Mutating a minibinder against a phage gp36-like protein

The starting design is a 65-residue minibinder with a short strand followed by three helices, and its target is a bacterial phage gp36-like protein.

Target sequence: MYCTIQQLEDRLTVPMLGQRIPETGAERTRVLTSYIERASSHIDSRLAVKHVTPAPASKLLEDICLTVCLWQIEADRGSYSEKMPSRVQIPYDEAMKTLTDLASGRIDLPGLVDAEGAAAGLVVRSPVALFNPDSPGMEFF

Starting design: LDVTISPADARLLVAAFRYYRLTREGGSPPEIREAADLFRQVLRRFERRYGLTDSQTVALAEALQ

Predicted starting complex, target first:
Amino acid sequence: MYCTIQQLEDRLTVPMLGQRIPETGAERTRVLTSYIERASSHIDSRLAVKHVTPAPASKLLEDICLTVCLWQIEADRGSYSEKMPSRVQIPYDEAMKTLTDLASGRIDLPGLVDAEGAAAGLVVRSPVALFNPDSPGMEFF
Amino acid sequence: LDVTISPADARLLVAAFRYYRLTREGGSPPEIREAADLFRQVLRRFERRYGLTDSQTVALAEALQ
């Protein structure tokens, strides 16, 4: 997790953003955790091409994670008939550019470790029982 | 089928499959498309490097969760 529920809550004090999350109590915690988990997994899926993930905590990754969360909330709960608001879309586009530059190594982040630097490799064996043709992921191929 | 996969590729597969799965469970259509596109790139990589079909790679991702 690259950001916290409290950090996301602080961003949601802006009324136009906060009205998208009407849930309270335990349900609110579950909903915000879900957004943070997806945003964090998006960052990991990009960084893992060349780097060890999860990456070390940083302000940069925290800000990227929060920006992605706000975009996800608007994409899920915003007006379907209108385009993404610029106040959400522009920071998202900048965050994705930065994430691409981190993933490629064009910019550095202290503590980000190259994936191929570790000698302790694990050989993964896939027994026949692991191949399940009913996997839901197959519909995209 | 036994397959030997580099640790870096195993971590990449786990990360991309996790993002795809979480997004299928709760994401919007544009987010689902992004996650699917990233996972497709990983599937092509595993096909090139290890000769695995898409279904074999998905099964491996599930086992590594």

The binder's first helix lies along the target helix that runs through Glu37 to Val49. Its second helix reaches target Arg38, Arg46, Trp71 and Gln72, its strand sits by target Arg125, and its third helix touches target Phe131. All structures and binding changes here come from computation, not measurement. Every mutation is in the binder, and each round is compared with the reference, the best design so far.

1. What happens with Leu12 to Ile, Pro30 to Met and Glu34 to Asn? The modelled interaction gets much weaker, and the start remains the reference. In the binder, Leu12 rests against target Ala48 and Val49, Pro30 meets target Trp71, and Glu34 forms a salt bridge with target Arg46. Neutral Asn cannot make that charge pair, but the variant has no reliable placement, so its contacts cannot be examined.

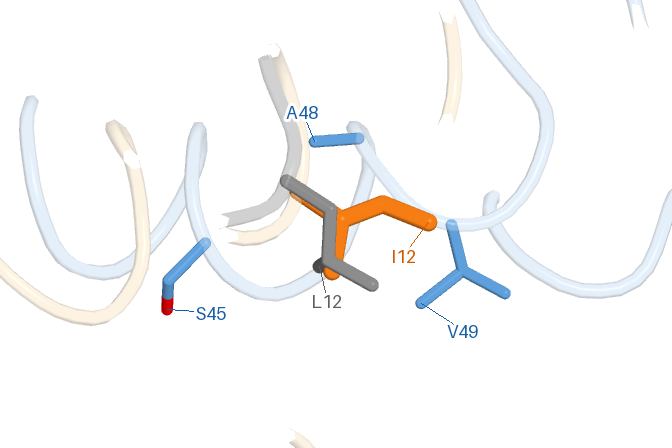
Leu12 to Ile beside target Ser45, Ala48 and Val49, with the old side chain gray, the new one orange and target residues blue. Only one of the repeated predictions is pictured each time, with dashes for its possible hydrogen bonds; the text goes by what most predictions agree on, which may be fewer bonds.

2. How do Val3 to Ala and Tyr19 to Phe fare? They are predicted to improve binding, and both enter the reference. Phe19 keeps the ring against target Ser41, His42 and Ser45, while giving up the hydrogen bond to His42, which therefore seems dispensable. Position 3 only grazes the target strand before and after. The contacts do not explain the gain.

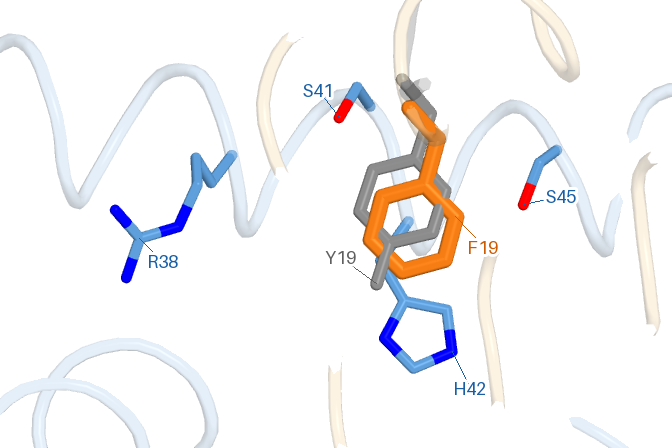
Tyr19 to Phe with target Arg38, Ser41, His42 and Ser45.

3. What about Glu31 to Val, Leu38 to Ile and Ser55 to Arg? This set is predicted to impair binding severely and is dropped. Val31 still touches target Trp71 and Gln72, but lacks the glutamate's salt bridge to target Arg38 and hydrogen bond to Gln72. Those losses plausibly outweigh removing a negative charge near target Asp76. Binder position 38 stays against target Arg46, and position 55 has no lasting contact either way.

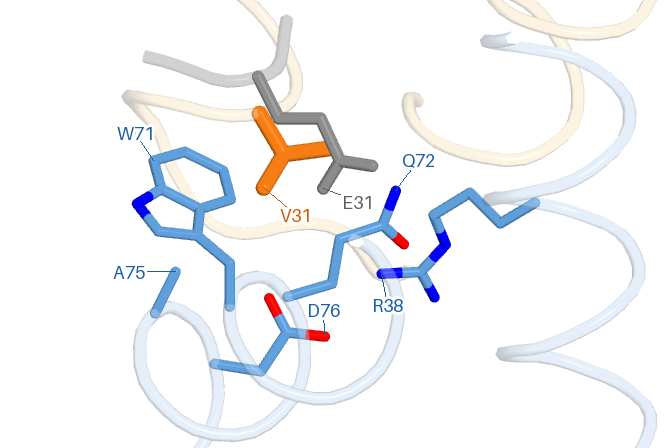
Glu31 to Val with target Arg38, Trp71, Gln72, Ala75 and Asp76.

4. What follows from Ala3 to Tyr and Glu34 to Lys? The modelled interaction weakens sharply, so the reference stays. The binder shifts, and Tyr3 makes a backbone hydrogen bond with target Val124. Lys34 lies against target Tyr92, and the salt bridge to target Arg46 is gone. Placing a positive charge by that arginine is a likely cost.

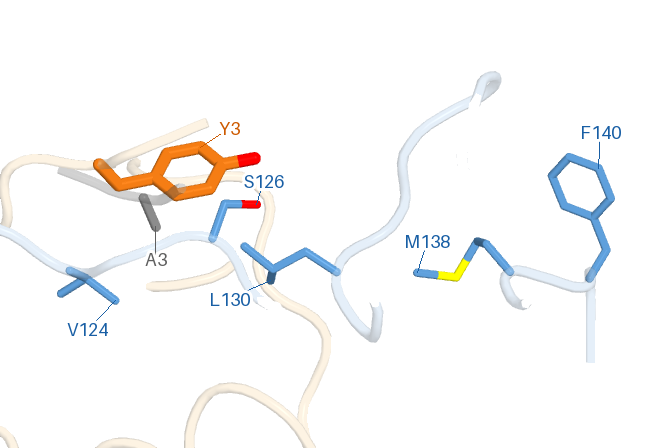
Ala3 to Tyr with target Val124, Ser126, Leu130, Met138 and Phe140.

5. How does the design respond to Leu1 to Tyr and Leu22 to Tyr? Predicted binding is greatly impaired, and neither is kept. In the reference, Leu1 has no consistent partner, while Leu22 lies against target Glu37 and Arg38. A bulky ring may fit poorly there, though the variant's position is too uncertain to tell.

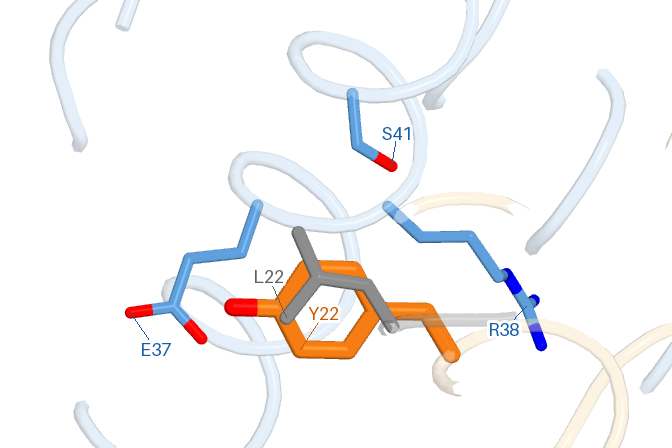
Leu22 to Tyr with target Glu37, Arg38 and Ser41.

6. What do Glu34 to Trp and Gly51 to Ile do? They make the modelled interaction far weaker and are discarded. No dependable binding arrangement emerges. Trp cannot replace the glutamate's charge pairing with target Arg46. Gly51 has no stable target contact, but a branched side chain could strain its loop.

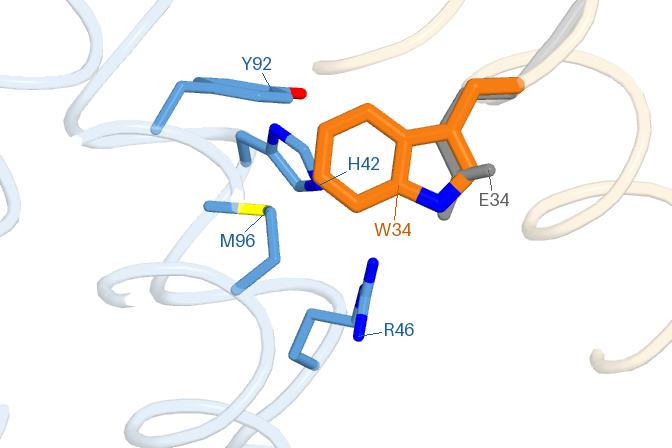
Glu34 to Trp, laid onto the earlier design's pose, with target His42, Arg46, Tyr92 and Met96.

7. And Thr4 to Asn with Leu60 to Tyr? The pair is predicted to impair binding heavily, leaving the reference unchanged. The binder moves, and position 4 trades a light touch on target Val123 and Val124 for one on target Leu130. Tyr60 loses the leucine's contact with target Pro127. Asn is also less suited to strands than Thr, so either mutation could contribute.

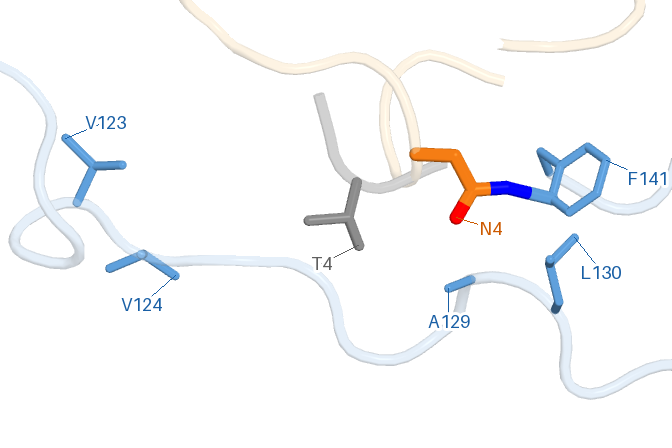
Thr4 to Asn with target Val123, Val124, Ala129, Leu130 and Phe141.

8. Where do Phe19 to Tyr and Leu52 to Ile lead? Predicted binding is about the same, and the reference stands. Tyr19 regains the hydrogen bond to target His42 and touches target Arg38 in place of Ser45. Ile52 loses the leucine's contact with target Phe140, and binder Pro30 leaves target Trp71. These changes may cancel, or each may matter little.

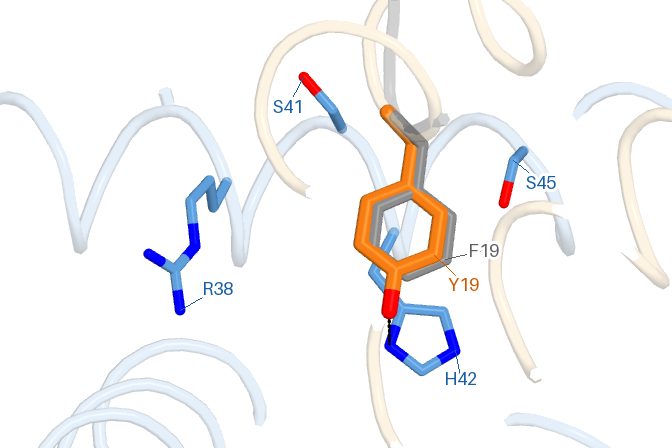
Phe19 to Tyr with target Arg38, Ser41, His42 and Ser45.

9. What comes of Leu12 to Trp, Gly26 to Tyr and Gln56 to Glu? The modelled interaction becomes much weaker, and all three are set aside. Trp12 still meets target Ala48 and Val49 and adds a hydrogen bond to the backbone of target Ser45. Tyr26 retains a backbone hydrogen bond to target Arg38 and also leans against it. Position 56 has no regular partner before or after. The contacts do not account for the decline, though strain from the large rings might.

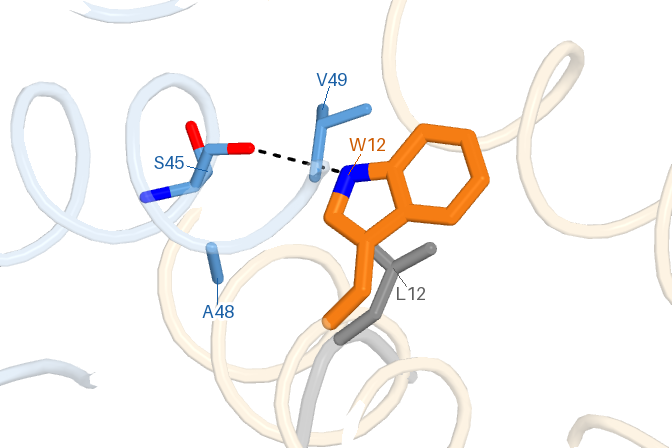
Leu12 to Trp with target Ser45, Ala48 and Val49.

10. What is the effect of Ala8 to Asn, Ala15 to Ser and Thr23 to Ser? The modelled interaction gets stronger, and this becomes the reference. Asn8 keeps contact with target Ala115, and its amide adds hydrogen bonds to the backbone of target Ala48 and His51. Ser15 touches target Ser45 as well as Asp44, while position 23 still only brushes target Arg38. The binder resettles, bringing its Leu12 to target Ser45 and its Phe19 to target Arg38. The new hydrogen bonds are a plausible cause, but no variant isolates them.

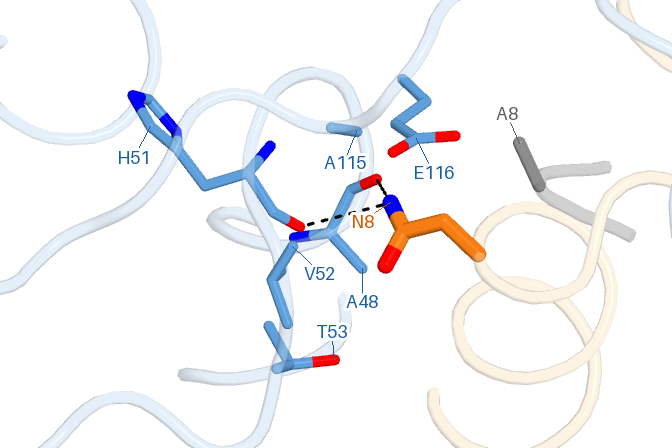
Ala8 to Asn with target Ala48, His51, Val52, Thr53, Ala115 and Glu116.

11. How about Ile5 to Val and Glu31 to Val? They are predicted to impair binding badly and are not retained. Val5 keeps a backbone hydrogen bond with target Leu122, but the shorter side chain no longer reaches target Val124. Val31 holds only target Trp71, losing Arg38 and Gln72. Binder Gly26 also loses its hydrogen bond to target Arg38.

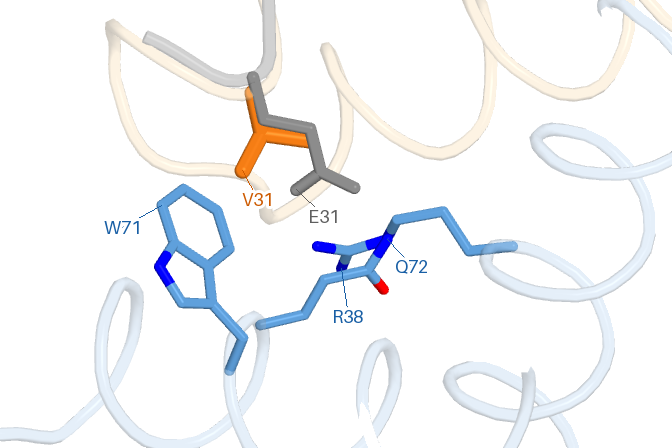
Glu31 to Val with target Arg38, Trp71 and Gln72.

12. What results from Phe19 to Tyr and Ser23 to Asp? The modelled interaction is far weaker, so the reference holds. The variant cannot be placed with confidence. In the reference, Phe19 covers target Arg38, Ser41 and His42, and Ser23 skims Arg38. Tyr19 was tolerated in round 8, which casts suspicion on Asp23, although the surrounding design has since changed.

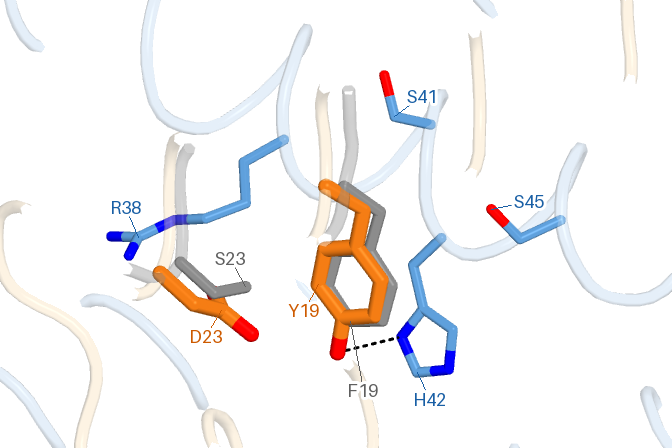
Phe19 to Tyr and Ser23 to Asp with target Arg38, Ser41, His42 and Ser45.

13. How do Asp54 to Glu and Ser55 to Arg turn out? Predicted binding hardly changes, and neither is adopted. Both original residues touch target Met138. Glu54 only grazes it, while the long Arg55 reaches target Pro133 and hydrogen bonds to its backbone. This looks like an even exchange of contacts.

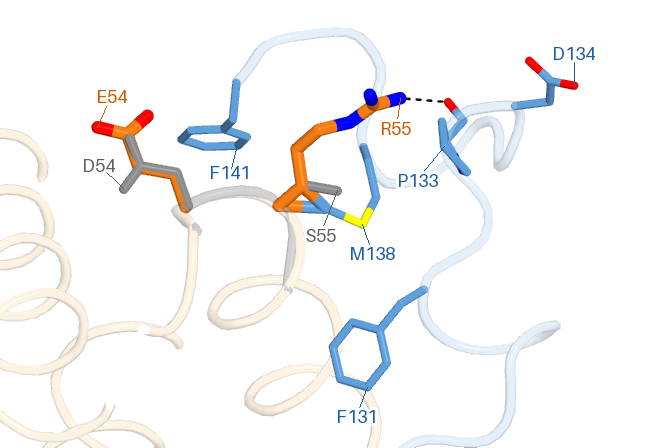
Ser55 to Arg and Asp54 to Glu with target Phe131, Pro133, Asp134, Met138 and Phe141.

14. What happens with Leu1 to Ser, Ser28 to Gly and Glu31 to Val? A large drop in predicted binding leaves the reference in place. Position 1 remains without a steady partner, and Gly28 swaps contact with target Ala75 for a backbone hydrogen bond to target Asp76. Val31 touches target Arg38, Trp71 and Gln72 but makes no polar bonds, and binder Gly26 loses its bond to Arg38. Touch alone seems a poor substitute for the carboxylate.

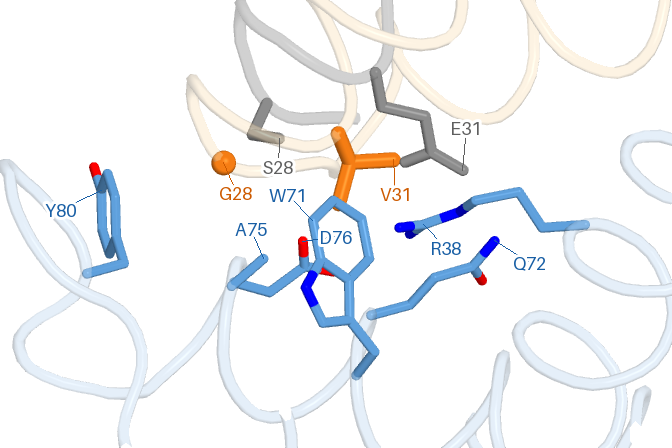
Glu31 to Val and Ser28 to Gly with target Arg38, Trp71, Gln72, Ala75, Asp76 and Tyr80.

15. What do Ala3 to Val and Leu38 to Ile bring? They are predicted to improve binding, and both join the reference. Position 3, back to its starting residue, keeps a backbone hydrogen bond with target Val124, and binder position 38 stays against target Arg46. Binder Ala59 gains contact with target Phe131, while binder Gly26 loses its bond to target Arg38. Valine's preference for strands may help, but the contacts give no clear explanation.

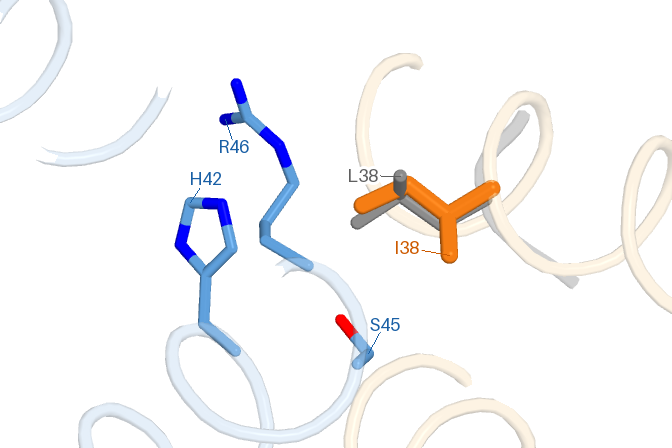
Leu38 to Ile with target His42, Ser45 and Arg46.

16. How do Ile5 to Val, Ser6 to Lys and Glu31 to Val fare? The modelled interaction gets weaker, and they are left out. Val5 loses the backbone hydrogen bond with target Leu122, and Lys6 merely brushes target Glu116. Val31 again lacks the bonds to target Arg38 and Gln72. Salt bridges from binder Arg18 and Glu34 to target Glu37 and Arg46, respectively, also disappear, as does the contact between binder Phe39 and target Phe141.

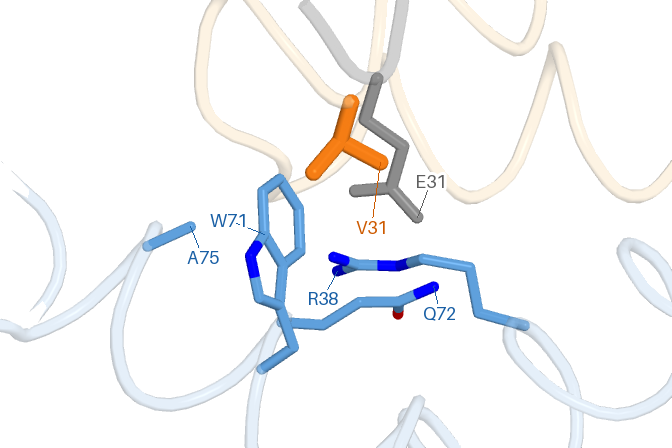
Glu31 to Val with target Arg38, Trp71, Gln72 and Ala75.

The best design is the one from round 15. It differs from the start by Asn8, Ser15, Phe19, Ser23 and Ile38, and is predicted to bind much more strongly, with a confidently modelled interface.

Final design: LDVTISPNDARLLVSAFRFYRLSREGGSPPEIREAADIFRQVLRRFERRYGLTDSQTVALAEALQ

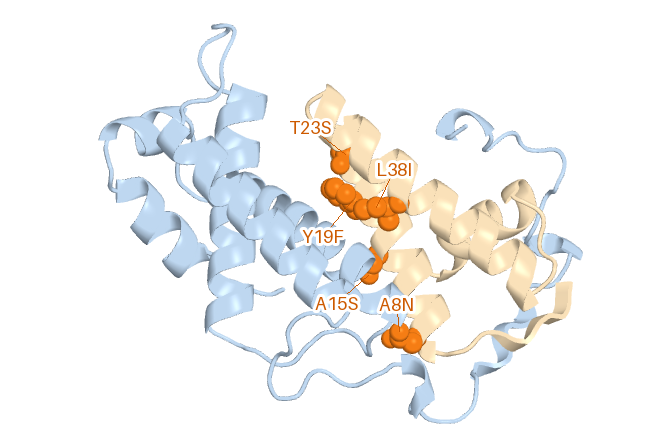
The final complex, with the target pale blue, the binder pale orange and side chains that differ from the start as orange spheres.

What does this target want from a binder? The predictions favor acidic side chains at binder positions 31 and 34, facing target Arg38 and Arg46. Every variant replacing either glutamate has weaker predicted binding, though always alongside other mutations.

Along the first helix, they favor Asn8 bonding to the target backbone, Leu12 against target Ala48 and Val49, a small residue at 15, Arg18 pairing with target Glu37, an aromatic ring at 19 and Leu22 against target Glu37 and Arg38. The binder's strand pairs with target Leu122, Val124 and Ser126 through backbone hydrogen bonds, with Val3 and Ile5 in the favored design. Binder Tyr20, Phe39, Leu43, Val58 and Ala59 offer nonpolar surface to target Phe131, Phe140 and Phe141.

The predictions argue against losing the two glutamates and, more tentatively, against large rings at binder positions 12, 22, 26 and 60, Val at 5 and Asp at 23. An extra hydrogen bond does not by itself ensure stronger predicted binding.